Variants of a minibinder against phosphoribosylpyrophosphate synthetase

The target was phosphoribosylpyrophosphate synthetase from Chitinophagaceae.

Target sequence: MKSFPTLIDALADVKSRGYTEDFSVEPSCLYCGDLDLRLYPEEFHIDEVYRFEEDSNPEDSAVLYAISSSTGVKGTLVDGYGAYAENMNFELAKKLSTHGSQN

Starting binder sequence: NPMTPEEREVRAAFQIALTKAMAIARKLKKAEEVKERIKKIKRENDPRTLEEVAAVFRQYMKAIEEALQ

Structure prediction before any mutation:
Amino acid sequence: MKSFPTLIDALADVKSRGYTEDFSVEPSCLYCGDLDLRLYPEEFHIDEVYRFEEDSNPEDSAVLYAISSSTGVKGTLVDGYGAYAENMNFELAKKLSTHGSQN
Amino acid sequence: NPMTPEEREVRAAFQIALTKAMAIARKLKKAEEVKERIKKIKRENDPRTLEEVAAVFRQYMKAIEEALQ
């Protein structure tokens, strides 16, 4: 169980452990622009979640996800200020809010 | 995702082919150029069988080989 003082510290640690791709959110999937690759909810697992809260300004809060795919792609997703909540369909949002447990 | 098990297998193989080609491309002097060629090949193909995935992978490898010349 790790904790980090800042998002940047967490990001550096997670990337050092092979989560080197950068993901963004599309309505139904995660997108990796460097590979032009889309991962739908059944294709990825959320391995780790780190939350960073700003008491004086909640809009500066962020969540870092360390994500791996069933096909070996590993990367990070940073959701600052809840920006992605408006871009997600229900299924993707549900997985990210429950930390993507996969049976 | 409403894909059949067979469709999922082909999609997974297609993703693996891409990631293997990109891992090689990233090590090249012309890495960004080769990665863009691989992405173009990926966008121009919609393989529906494992044999078709193998054919796309050969196109990726040809792009890599051409960059080494």
């Amino acid at each position: 169980m790790k904790s980090f003082p800042t998002l940047i510290d967490a990001l550096a640690d997670v990337k050092s452990r092979g989560y080197t791709e950068d993901f963004s959110v599309e309505p139904s999937c995660l997108y990796c622009g460097d590979l032009d690759l889309r991962l739908y909810p059944e294709e990825f697992h959320i391995d780790e979640v780190y939350r960073f809260e700003e008491d004086s300004n909640p809009e500066d809060s962020a969540v870092l996800y360390a994500i791996s795919s069933s096909t070996g792609v590993k990367g990070t997703l940073v959701d600052g200020y809840g920006a992605y909540a408006e871009n997600m369909n229900f299924e993707l949002a549900k997985k990210l809010s429950t930390h993507g447990s996969q049976n | 995702n409403p894909m059949t098990p067979e469709e999922r297998e082909v999609r997974a193989a297609f993703q693996i082919a891409l990631t293997k080609a990109m891992a090689i491309a990233r090590k090249l002097k012309k890495a960004e150029e080769v990665k863009e060629r691989i992405k173009k090949i990926k966008r121009e193909n919609d393989p529906r069988t494992l044999e078709e995935v193998a054919a796309v992978f050969r196109q990726y490898m040809k792009a890599i080989e051409e960059a080494l010349q």

None of these binders was made or assayed; all structures and binding effects are predictions.

1. The first swap, A12K, left predicted binding essentially unchanged. On binder helix 1, alanine had only grazed T71 in a target loop, and the longer lysine lay against it. Meanwhile, binder K39 lost its hydrogen bond to the backbone of target D34 and its packing on D34 and L35. Gain and loss may have cancelled, and the starting design remained the baseline.

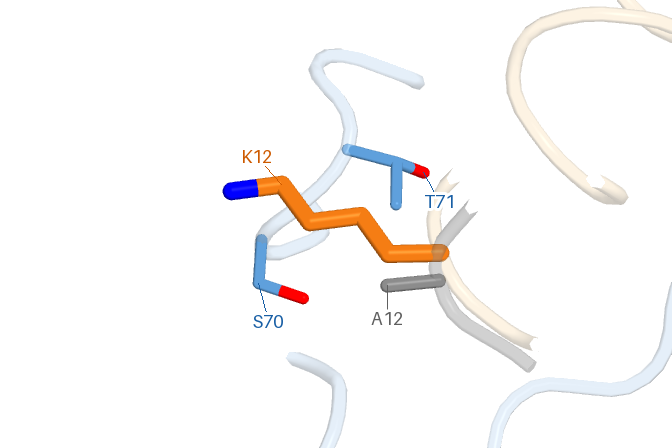
A12K beside target S70 and T71, with the old side chain in gray, the new one in orange and target residues in blue. Each close-up shows one of several predicted models, with close polar atoms joined by dashes; the text follows the consensus of the predictions, so the two can differ.

2. Q15I greatly improved predicted binding. The helix 1 glutamine had rested against target L37 and T71 and hydrogen-bonded to the threonine. Isoleucine gave up that bond but kept both packing partners, while binder R11 stopped packing against target Y40. A compact hydrophobic side chain probably suited the leucine and the threonine methyl better than an amide, which is costly to strip of water. Q15I entered the baseline.

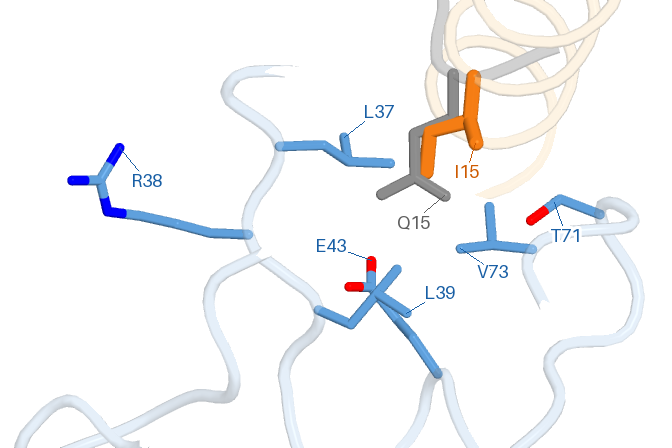
Q15I among target L37, L39, T71 and V73.

3. R11Y+A12L+K42H+R43Y underperformed the baseline in silico by a wide margin. In the baseline, binder R11 hydrogen-bonded to the backbone of target R38 and formed a salt bridge with target E43. On helix 2, binder K42 and R43 held the backbone and carboxylate of target D36, respectively. The variant could not be placed reliably on the target. Removing positive charges opposite an acidic surface was a plausible cause, though no single swap could be blamed.

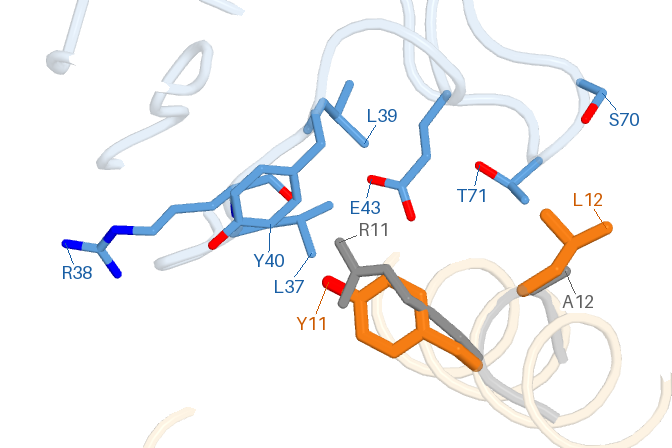
R11Y and A12L, laid onto the baseline pose, near target R38, Y40, E43 and T71.

4. T19V was predicted to improve binding. The helix 1 threonine had made glancing contact with target L35 and V73; valine brushed those as well as T71 and G72. No firm contact appeared to explain the gain, but exchanging a hydroxyl for a methyl may have suited this largely nonpolar patch. The swap was carried forward with Q15I.

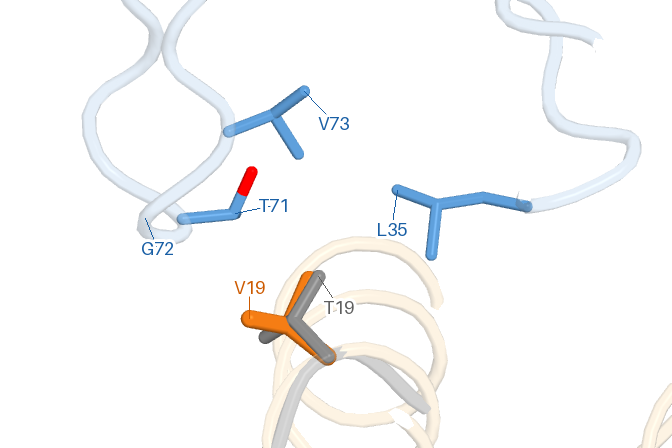
T19V facing target L35, T71, G72 and V73.

5. With N1K+I15Y+M22W+R26N, predicted binding was sharply reduced. Along baseline helix 1, I15 had packed against target L37 and T71, M22 had covered target L35, and R26 had formed salt bridges with target E21 and D34. No dependable model of the new complex emerged. The aromatic rings may have crowded the leucines, and asparagine could not supply arginine's charge, but the trial did not separate these effects.

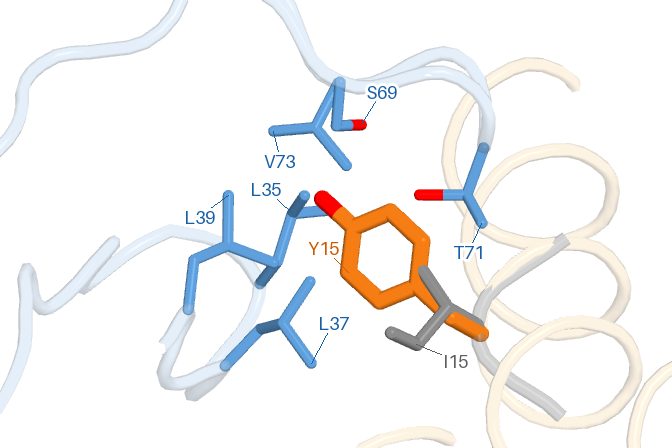
I15Y, superimposed on the baseline pose, with target L35, L37, T71 and V73.

6. I16V made no appreciable difference to predicted binding. Valine leaned on target T71 from helix 1 just as isoleucine had, suggesting that the smaller branched side chain was enough for this contact. The baseline kept I16.

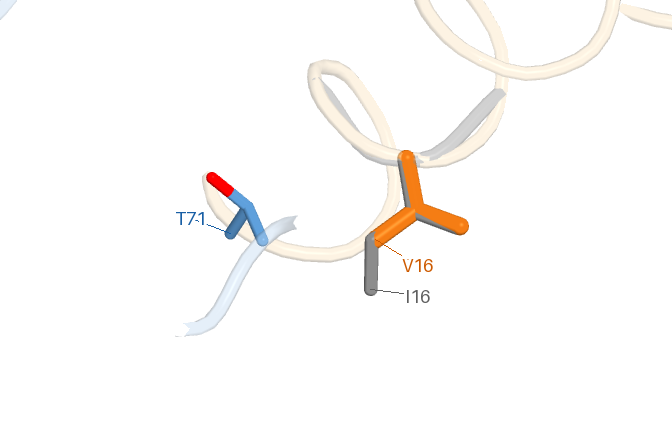
I16V next to target T71.

7. L18I was predicted to impair binding severely. Leucine on helix 1 had packed against target L37, whereas isoleucine only skimmed target L35. Binder K39 also lost its hydrogen bond to the target D34 backbone and its packing on L35. Binder E32 no longer sat near the like-charged D34, but any relief was evidently insufficient. Since the two side chains are isomers, shape was the likely issue: isoleucine branches closer to the backbone.

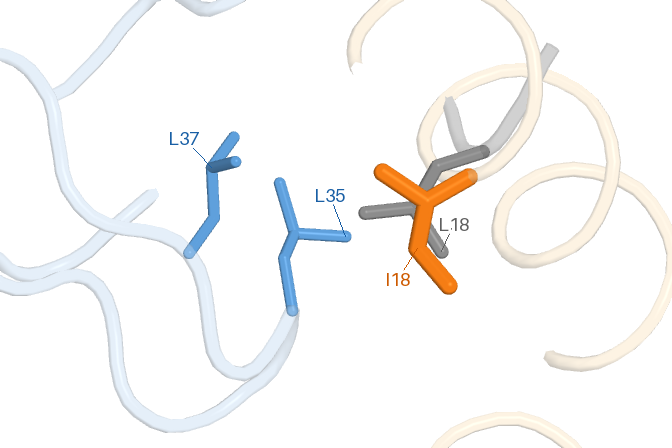
L18I opposite target L35 and L37.

8. M3T+I16H+R26Y+R43K strongly reduced predicted binding. Binder M3, in the N-terminal loop, had scarcely reached target E43, and binder I16 had rested on target T71. The arginines had made salt bridges, R26 to target E21 and D34 and R43 to target D36. The variant had no trustworthy bound arrangement to inspect. As in trial 5, losing the charge at binder position 26 was a reasonable suspect, but the accompanying swaps could equally have mattered.

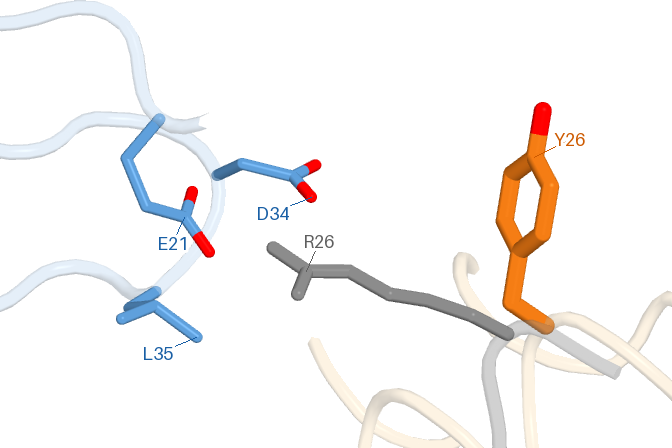
R26Y, laid onto the baseline pose, near target E21, D34 and L35.

9. Predicted binding was about the same with N1P. The binder's first residue had lightly touched target Y40 and E42, and proline made no lasting contact. Those peripheral contacts apparently contributed little, and the baseline stayed as it was.

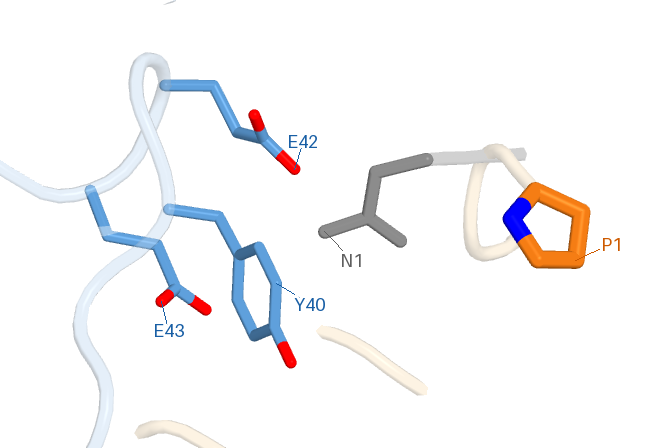
N1P with target Y40, E42 and E43.

10. R11D+I15P+K42A+R43K heavily underperformed in silico. The binder's position on the target was uncertain, so any explanation rested on the old contacts. Aspartate put a negative charge where binder R11 had paired with target E43, and alanine could not reproduce the bond from binder K42 to the target D36 backbone. Proline might also have distorted helix 1 where it met target L37 and T71. Their separate shares remained unknown.

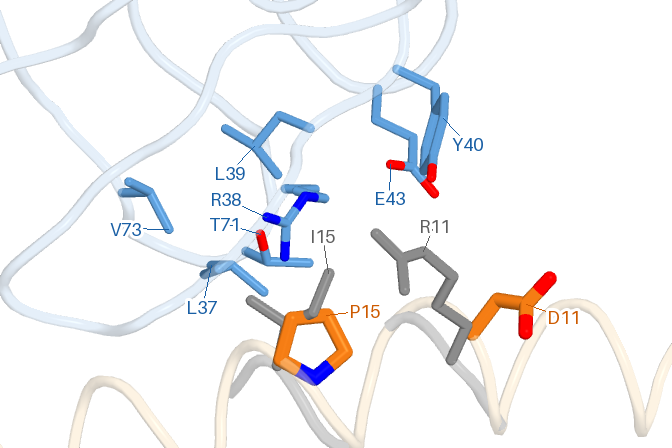
R11D and I15P, overlaid on the baseline pose, with target L37, R38, E43 and T71.

11. L18F caused a large reduction in predicted binding. Leucine had fitted against target L37, but with phenylalanine there was no convincing placement of the binder. The rigid ring may have been too bulky. Together with L18I, this suggested that the site needed leucine's shape as well as its hydrophobicity.

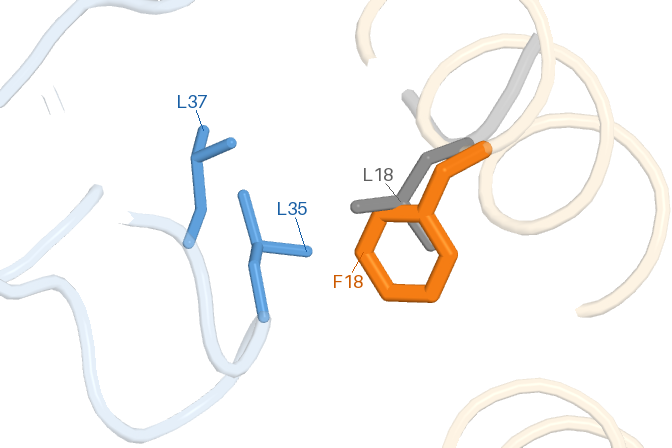
L18F beside target L35 and L37.

12. K42H was predicted to impair binding substantially. Lysine had reached from helix 2 to hydrogen-bond with the backbone of D36 on a target strand, and histidine hardly touched that residue. Shorter and mostly uncharged at neutral pH, it probably could not stand in for an amino group on a long, flexible chain.

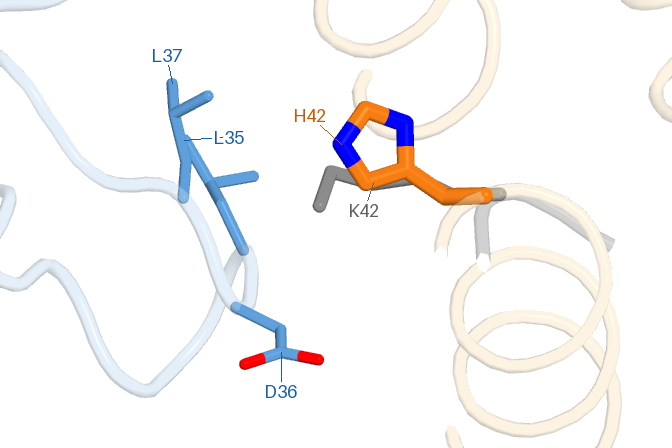
K42H facing target L35, D36 and L37.

13. K42E fell far below the baseline in silico, and the bound geometry could not be modelled with confidence. A carboxylate cannot donate the hydrogen bond that lysine had given the target D36 backbone, and it would presumably have been repelled by that aspartate's side chain.

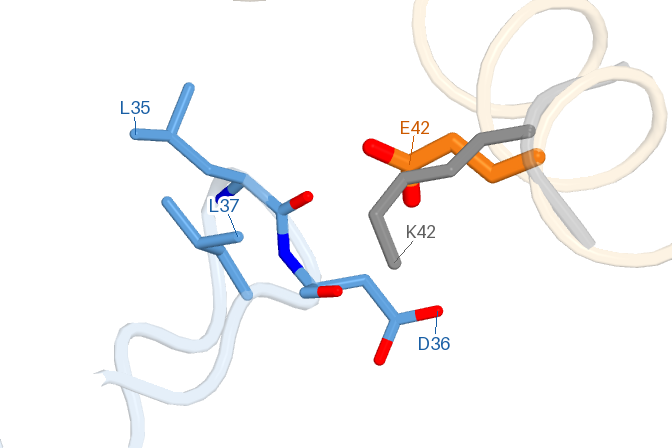
K42E, laid onto the baseline pose, near target L35, D36 and L37.

14. Predicted binding dropped steeply with K35I. The helix 2 lysine had formed a salt bridge with target D34, which isoleucine merely brushed. Binder R26 also lost its bridge to D34, although the close approach of binder E32 to that like charge disappeared too. K35 therefore seemed to support a wider arrangement of charges around D34 that a hydrophobic residue could not maintain.

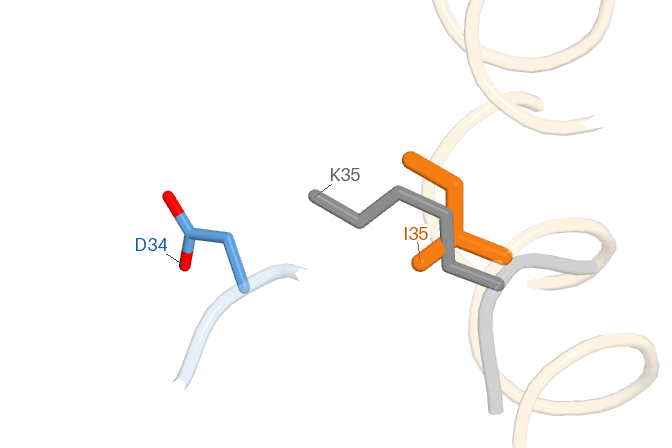
K35I next to target D34.

15. N1P+E9L+K39R+M61I outperformed the baseline in silico. On helix 2, K39 had hydrogen-bonded to the backbone of target G33 and D34 and packed along D34, L35 and D36. Arginine kept only the D34 backbone bond and the D36 packing, but added a salt bridge to D34, while binder K42 gained packing against target L37. Binder P1, L9 on helix 1 and I61 on helix 3 made no persistent target contact. K39R was thus the most direct explanation, especially as N1P alone had been neutral, but it was never tried alone and the other swaps could have acted through the binder's fold. All four joined the baseline.

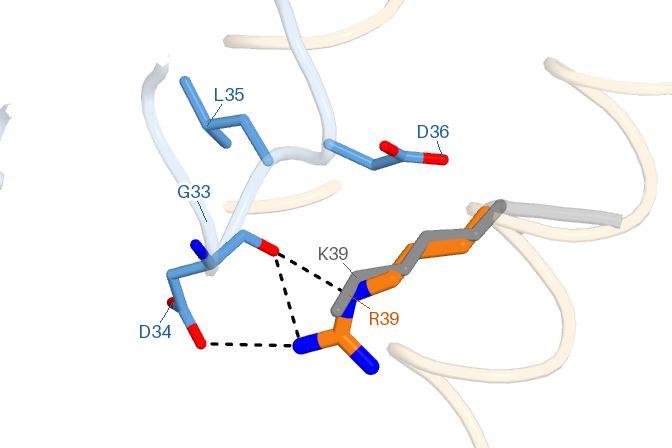
K39R alongside target G33, D34, L35 and D36.

16. K42R reduced predicted binding. Arginine retained the hydrogen bond to the target D36 backbone and added packing and a salt bridge with that residue, but lost lysine's packing against target L37. The slimmer lysine may have fitted this strand better than the broad guanidinium group. The penalty was milder than with histidine or glutamate, consistent with reach and charge having been preserved. K42 stayed.

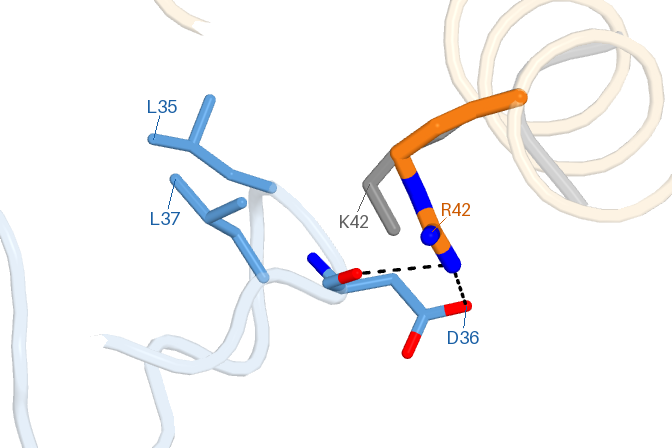
K42R with target L35, D36 and L37.

The best design overall came from trial 15 and carried N1P+E9L+Q15I+T19V+K39R+M61I. It far outperformed the starting binder in silico, and its interface was modelled with confidence.

Final binder sequence: PPMTPEERLVRAAFIIALVKAMAIARKLKKAEEVKERIRKIKRENDPRTLEEVAAVFRQYIKAIEEALQ

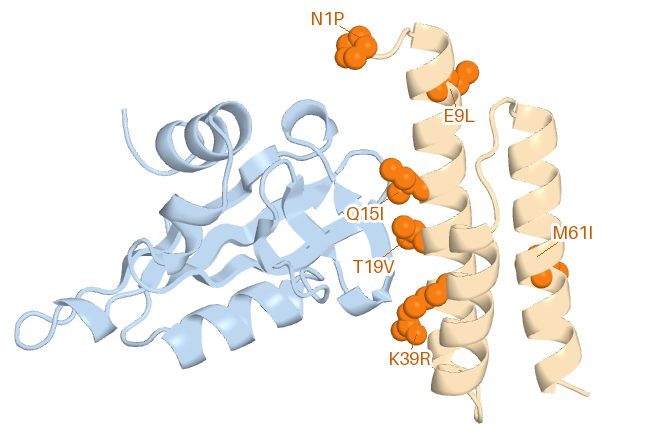
The final complex, with the target in pale blue, the binder in pale orange and side chains that differ from the start as orange spheres.

On helix 1, the predictions favored aliphatic side chains against target L35, L37, T71 and V73: isoleucine at binder position 15, leucine at 18 and valine at 19, with either isoleucine or valine at 16. Binder M22 covered target L35, while binder R11 and R26 flanked the patch, pairing with target E43 and with E21 and D34, respectively. These last three binder positions were only changed in combinations, so their individual importance was less certain.

On helix 2, the predictions favored long, positive side chains facing target D34 and D36: lysine at binder positions 35 and 42 and, on weaker evidence, arginine at 39 and 43. They argued against removing or reversing the charge at 42, removing it at 35, or putting isoleucine or phenylalanine at 18. Even conservative swaps needed care, since arginine at 42 gained a salt bridge and was still predicted to bind less well than lysine.